Engineer: The target is 2-amino-4-hydroxy-6-hydroxymethyldihydropteridine pyrophosphokinase from Helicobacter: MRALYFSYFFPYQRSIDSKLPYTITLGIGGNVGDCKRCFMHLWRWFMRNKNFSILSTSPIYQNPPFGYKNQNDFYNATITLATRLGVCEIFGLVFYLERRFGRPKKRAFKNAPRKLDLDIIFFNDLILKRPYLKIPHSKWHQRESVLVPLFLEYLTQKRWK

The starting minibinder is: DKEIEEMVELTMKKREEFAHGRISFTVFTDDEGYVVVIIDTTEETFRLLLRELAKELKEGLNQ

Folding the sequences together gives this model.
Amino acid sequence: MRALYFSYFFPYQRSIDSKLPYTITLGIGGNVGDCKRCFMHLWRWFMRNKNFSILSTSPIYQNPPFGYKNQNDFYNATITLATRLGVCEIFGLVFYLERRFGRPKKRAFKNAPRKLDLDIIFFNDLILKRPYLKIPHSKWHQRESVLVPLFLEYLTQKRWK
Amino acid sequence: DKEIEEMVELTMKKREEFAHGRISFTVFTDDEGYVVVIIDTTEETFRLLLRELAKELKEGLNQ
């Protein structure tokens, strides 16, 4: 099923500009347990961390599973952050946050259900192409799980310019 | 609340702009207090919508 969920924190738009030097956009997703509550915990974690300022978030987007069809629908959103951390630090942090708020690393198969999945969509204007890390995310313009929330976040940003 | 209402309105306007009434939106507030927008359309129509969203977003980000 396809649905959008609007509440406090998703969507969110910061009223005051941040002074932190770098801008990143993360894709977040999951399809096991209470994903919306998991996203709220992640939002609060970023809000409390001095290395970050939340600039904006999308609404939460429920969408059908992409690959393995015998699983629950996914919930996805985007978070745009100001940060002082570099791309390598963010790459490591993504793995830490997935473990902290998401599934155990011991998995039975590829594409198994996940409580939390984080992807780096953009990091400033950086173009990085490594086997283990591509920025911009290689599928951001093709996958509805990224494109729909990202576009809705963009609509908010456009009205401020 | 006001920010939520504005985002819902922007979403509804994009339906009209790209889909020309080929996508049905059902709007309600659920028991947890979320404003929910159910998107009902064919896979074919939805893929056309995604193509238009991607095009507009790519153009906007290149500015």
């Amino acid at each position: 099923m396809r649905a959008l969920y609007f509440s406090y924190f998703f969507p969110y738009q910061r009223s005051i500009d941040s002074k932190l030097p770098y801008t990143i956009t993360l894709g977040i997703g999951g399809n096991v347990g209470d994903c919306k509550r998991c996203f709220m915990h992640l939002w609060r974690w970023f809000m409390r961390n001095k290395n970050f300022s939340i600039l904006s978030t999308s609404p939460i987007y429920q969408n059908p599973p992409f690959g393995y069809k015998n699983q629950n629908d996914f919930y996805n959103a985007t978070i745009t952050l100001a940060t002082r951390l570099g791309v390598c630090e963010i790459f490591g942090l993504v793995f830490y946050l997935e473990r902290r708020f998401g599934r155990p690393k011991k998995r039975a198969f590829k594409n198994a259900p996940r409580k939390l999945d984080l992807d780096i969509i953009f990091f400033n204007d950086l173009i990085l192409k490594r086997p283990y890390l591509k920025i911009p995310h290689s599928k951001w313009h093709q996958r509805e799980s990224v494109l729909v929330p990202l576009f809705l976040e963009y609509l908010t940003q456009k009205r401020w310019k | 609340d006001k920010e939520i209402e504005e985002m819902v309105e922007l979403t509804m306007k994009k339906r009209e702009e790209f889909a020309h009434g080929r996508i049905s939106f059902t709007v309600f507030t659920d028991d947890e207090g979320y404003v929910v927008v159910i998107i009902d359309t064919t896979e074919e129509t939805f893929r056309l919508l995604l193509r238009e969203l991607a095009k507009e977003l790519k153009e906007g980000l290149n500015q």

Analyst: All structures and binding outcomes here come from computation rather than measurement.

Engineer: What does V8I+L10Y do in the binder's first helix?

Analyst: It is predicted to be neutral, so the starting design remains the incumbent. L10 only grazes target L155, whereas the larger tyrosine rests against both L155 and F151. However, position 8 loses target F6, and the binder's I4, T11 and K14 also give up contacts, which may offset the gain.

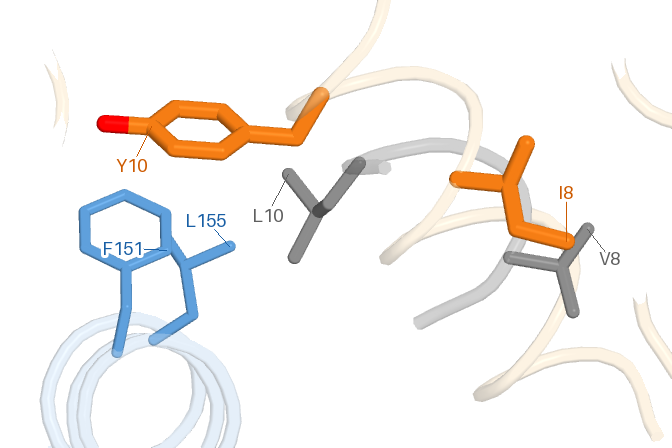
V8I+L10Y near target F151 and L155, with the old binder overlaid on the new pose, old side chains gray, new ones orange and target residues blue. Dashes in these pictures mark polar contacts in a single prediction; a bond that most other predictions lack is treated as absent in the text.

Engineer: What about M7L+V8I+T11I+L53M?

Analyst: The calculation favors it, and it becomes the incumbent. In the first helix, L7 keeps target F6, P11 and P59 while trading L152 for L155 and T156. Binder I8 stays against F6, and I11 adds F6 to the L152 contact that threonine makes. In the second helix, M53 reaches target V148 as well as L147 and F151. Fuller coverage of this nonpolar surface plausibly helps, though no single change can take the credit.

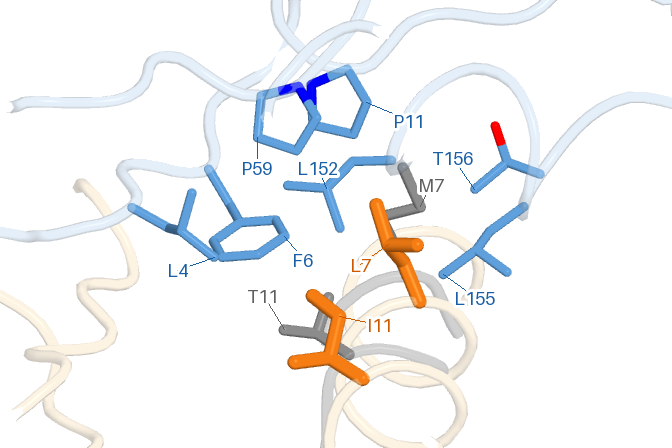
M7L and T11I among target F6, P11, P59, L152, L155 and T156.

Engineer: On that background, how does L10E+K14M+Y34F+E56I fare?

Analyst: Expected affinity is about the same, and the incumbent stays. Binder positions 10 and 14 draw away from target L155, while I56 meets F151 just as the glutamate does. On the binder's second strand, F34 retains target Y5, S7, K36 and M40, suggesting that the tyrosine hydroxyl is dispensable.

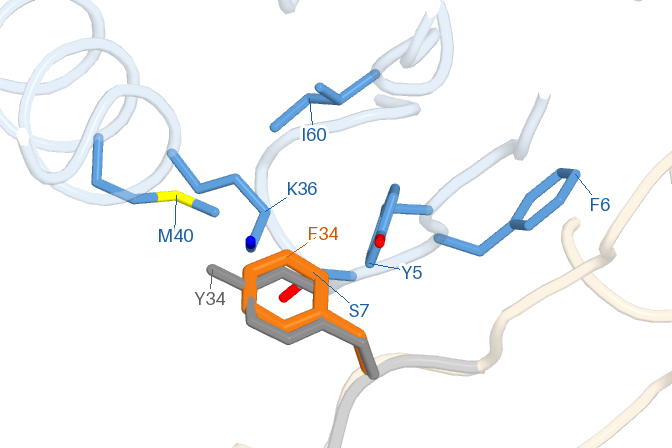
Y34F beside target Y5, S7, K36 and M40.

Engineer: And R15F+G60A, with a change in each helix?

Analyst: This pair is predicted to stabilize the complex and is carried into the new incumbent. R15 has no lasting partner, but phenylalanine lies against target F151 and L152, nonpolar neighbors that suit a ring. G60 only skims target Y154 and W160, whereas alanine sets a methyl group against Y154. Alanine also generally supports a helix better than glycine. Either change, or both, could be responsible.

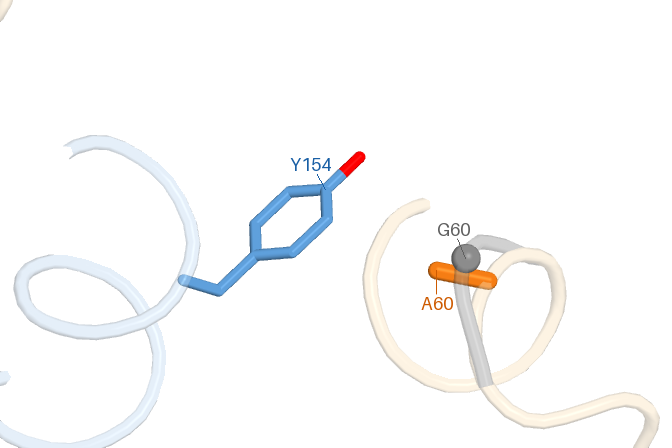
G60A next to target Y154.

Engineer: What happens with I8E+V35A+F46I+M53Y?

Analyst: It is strongly disfavored by the calculation and is dropped. Y53 keeps target F151 but loses L147 and V148, and I46 keeps target R2 but loses E144. Binder E8 still meets target F6, now placing a charge beside a nonpolar ring, while A35 preserves the backbone hydrogen bond to that residue. The binder's L7 also leaves F6, and its K14 and F15 leave F151. A poorly fitting tyrosine or the new charge might disturb the helices, but their effects cannot be separated here.

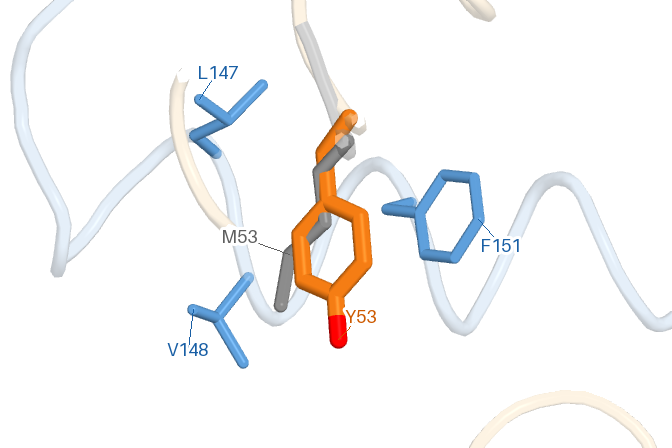
M53Y with target L147, V148 and F151.

Engineer: Suppose two starting residues return, as M53L+A60G.

Analyst: By the model, that variant is about as likely to bind as the incumbent, which is retained. Leucine holds target L147 and F151 without reaching V148, and glycine gives up most of the contact with Y154. Neither the methionine's reach nor the alanine's methyl appears essential in this background.

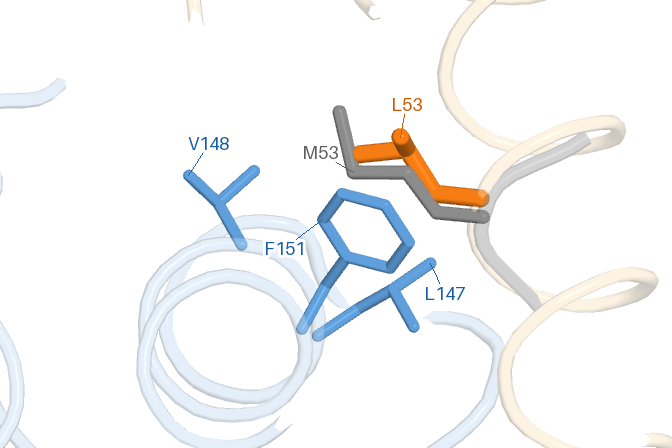
M53L facing target L147, V148 and F151.

Engineer: How does F15A+Y34W compare?

Analyst: The predicted effect is neutral, so neither change is kept. Alanine forfeits the phenylalanine's contacts with target F151 and L152. Tryptophan keeps target Y5, S7 and K36 and spreads onto F6, M40 and I60. A gain on the strand may balance a loss on the helix, or both positions may simply be tolerant.

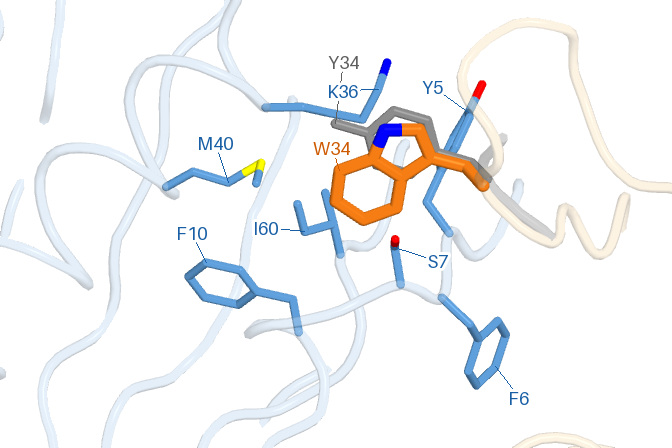
Y34W amid target Y5, F6, S7, K36, M40 and I60.

Engineer: What does the model make of L7I+I8V+I11T+A60G?

Analyst: It neither favors nor disfavors them, and the incumbent stands. Binder positions 7, 8 and 11 keep their partners, including target F6, though the binder's I4 slips off that ring and G60 only brushes target Y154. Because threonine now reaches both F6 and L152, that bridge does not seem to require isoleucine.

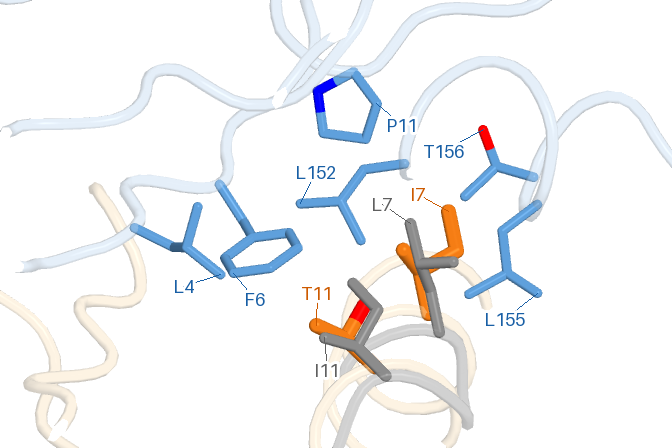
L7I and I11T around target F6, P11, L152 and T156.

Engineer: And F15Y+V37I+F46L+A54V?

Analyst: These are expected to leave affinity much as it is, and they are not adopted. I37 preserves the backbone hydrogen bond to target L4 and the contact with F6, while V54 meets target H141 and L147 as alanine does. Both sites apparently have room for a slightly larger nonpolar group. Y15 loses target F151 and loosens from L152, and L46 loses E144, without an evident net cost.

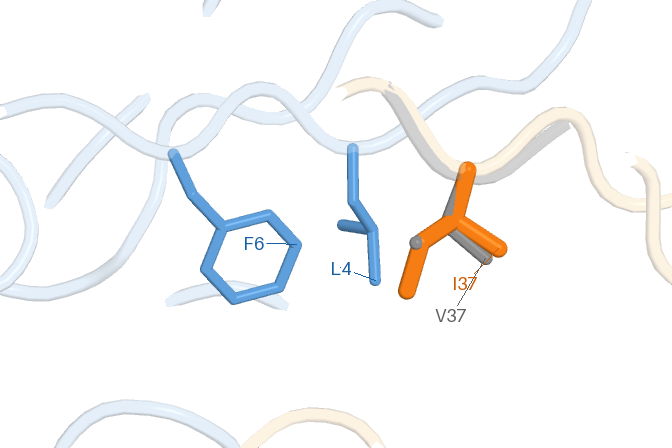
V37I alongside target L4 and F6.

Engineer: Near the binder's N-terminus, what comes of E3Y+I4L?

Analyst: Predicted stability hardly moves, leaving the incumbent in place. E3 makes only glancing contact with target W160, while tyrosine lies along R159. Leucine at position 4 keeps target F6 and adds P11, but the binder's L7 loses F6. The contacts seem to be redistributed more than improved.

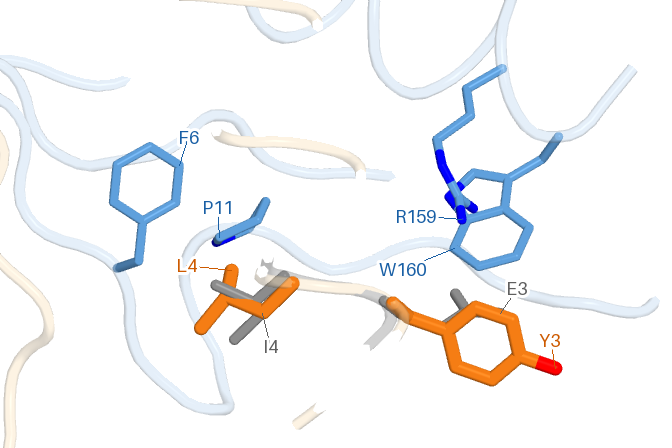
E3Y+I4L with target F6, P11, R159 and W160.

Engineer: What is the result for F18R+A54G?

Analyst: It is predicted to be neutral, and the incumbent carries on. Arginine retains little of the phenylalanine's contact with target F151, and glycine little of the alanine's with H141 and L147. Binder K14 also loses target F151, and M53 loses V148. The contacts do not explain why these losses are tolerated.

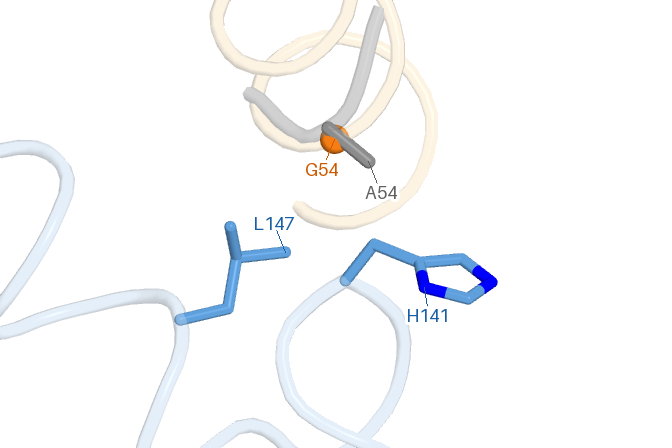
A54G opposite target H141 and L147.

Engineer: How about Y34H+V37Q, both on the second strand?

Analyst: That variant is far less likely to bind, by the model, and is discarded. The binder adopts a different pose. H34 has no consistent partner, where tyrosine meets target Y5, S7 and K36. Q37 leaves target L4 and F6, instead hydrogen bonding to the backbone of P65 and G67 and lying against F66 and G67. A polar amide may be unsuited to the nonpolar site beside F6, undoing the strand pairing, though the histidine could contribute too.

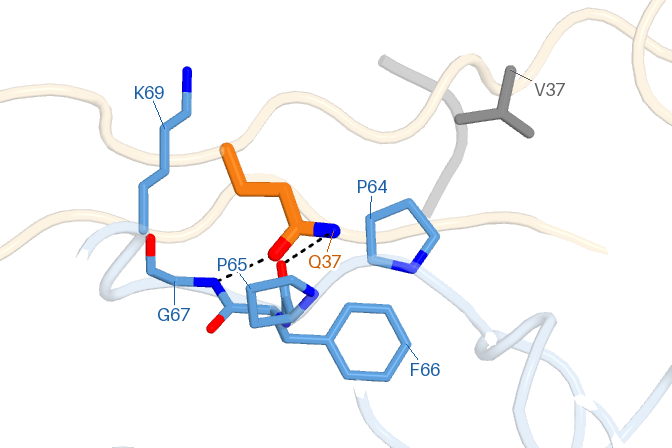
V37Q near target P65, F66 and G67, with the old binder overlaid on the new pose.

Engineer: What follows from L7V+E32F+Y34K+F46L?

Analyst: The calculation has no real preference, so the incumbent remains. The shorter V7 keeps target T156 but loses F6 and P11. In a binder loop, F32 removes a negative charge near target D34 without finding a partner. K34 exchanges the tyrosine's contacts for target Y8, and L46 keeps only R2. Relief of charge repulsion might compensate for the thinner packing.

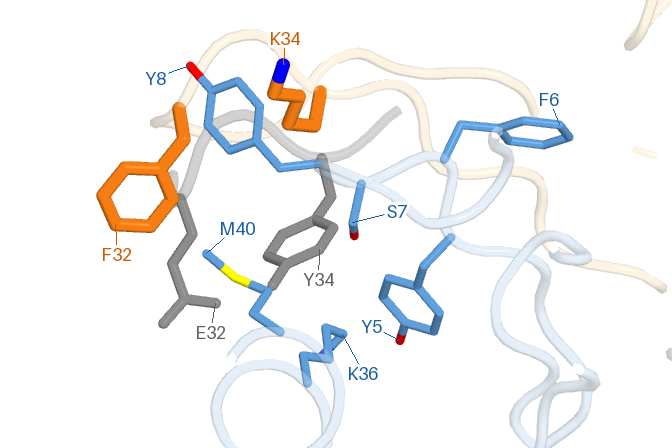
E32F and Y34K near target Y5, S7, Y8 and K36.

Engineer: And with I11V+V35T+E44K+K58Y?

Analyst: Affinity is expected to stay level, and none of these is carried forward. V11 holds target L152 but loses F6, and Y58 holds target W140 but loses H141. T35 maintains the hydrogen bond to F6, which uses the backbone rather than the side chain. Binder position 44 stays out of contact with either charge. A salt bridge appears between binder E32 and target K36, with no overall predicted benefit.

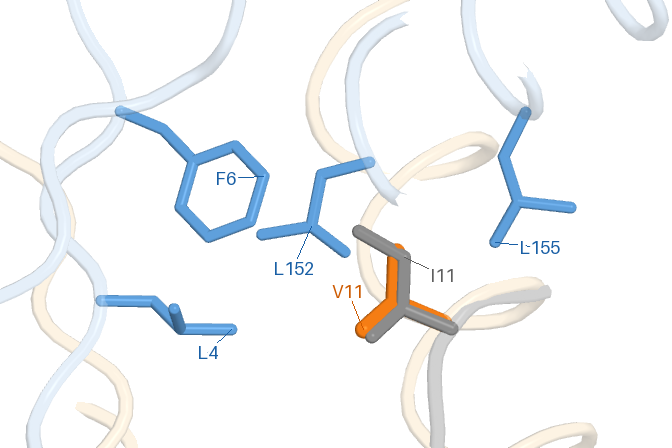
I11V among target L4, F6, L152 and L155.

Engineer: Where does I8V+V35T+M53Q+A60G land?

Analyst: It is predicted to be neutral, and the incumbent is unchanged. V8 and T35 preserve their interactions with target F6, while G60 recedes from Y154. Q53 loses target V148 but keeps L147 and F151, as leucine does. This site seems to accept some polarity in a flexible side chain, so shape may matter more there than strict hydrophobicity.

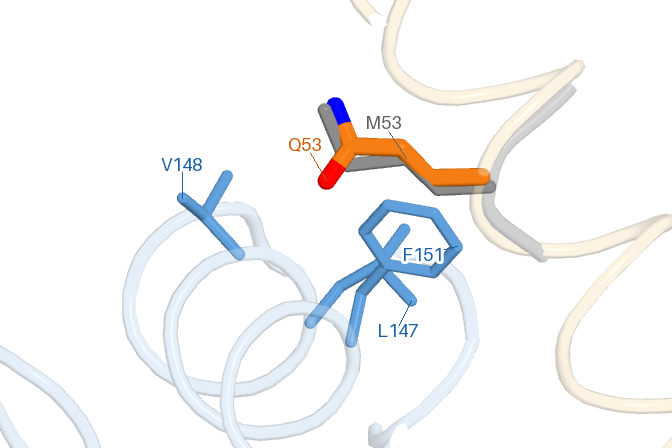
M53Q beside target L147, V148 and F151.

Engineer: What does Y34E+I38L do?

Analyst: The model finds it no more or less likely to bind, so the incumbent holds. E34 loses target Y5 but forms a hydrogen bond with S7 and a salt bridge with K36, which may substitute for the ring's packing. L38 sits more loosely against target M1 than isoleucine does.

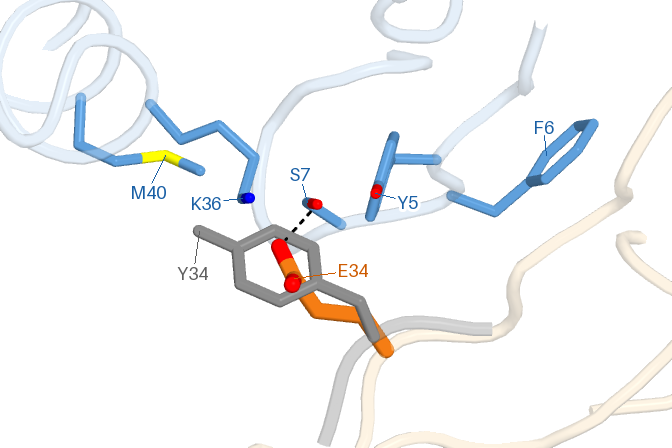
Y34E with target Y5, S7 and K36.

Engineer: Which design is best overall?

Analyst: The one carrying M7L+V8I+T11I+R15F+L53M+G60A, which together are expected to enhance affinity greatly over the start. Its interface is predicted with confidence, and its sequence is: DKEIEELIELIMKKFEEFAHGRISFTVFTDDEGYVVVIIDTTEETFRLLLREMAKELKEALNQ

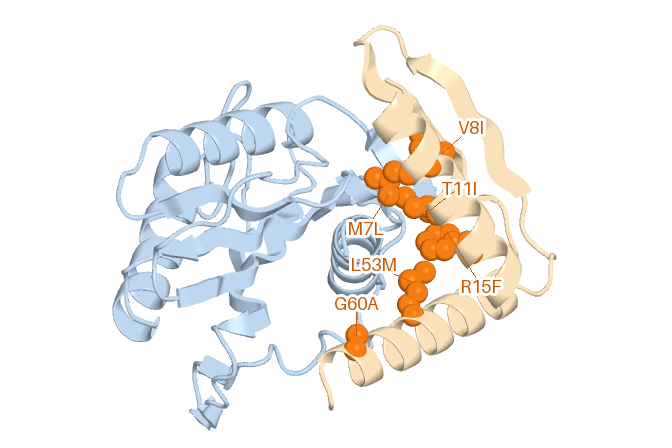
The final complex, with the target pale blue, the binder pale orange and side chains that differ from the start as orange spheres.

Engineer: What does this target want from a binder?

Analyst: The predictions favor a strand paired with the target's N-terminal strand, with backbone hydrogen bonds from binder positions 35, 37 and 39 to target F6, L4 and R2. Beta-branched residues suit it: valine or threonine at 35, valine or isoleucine at 37, and isoleucine at 39. Position 34 accepts large rings or either charge.

They also favor helices that cover the target's nonpolar surface. That means aliphatic side chains at binder positions 7, 8 and 11 around target F6, phenylalanine at 15 against F151 and L152, a flexible residue such as methionine at 53 against L147 and F151, and alanine at 60 beside Y154. These gains come in groups, and each position tolerates some substitution. Binder L50, L57 and L61 extend the coverage across target L147, W140 and F122, while binder E6 and E43 form salt bridges with target R159 and R2, though no variant tests these residues.

The predictions argue against the combinations that put glutamine at 37, or glutamate at 8 along with tyrosine at 53. Each comes with other changes, so the advice is an inference: keep the side chains that press on target F6 largely nonpolar, and avoid a bulky ring at binder position 53.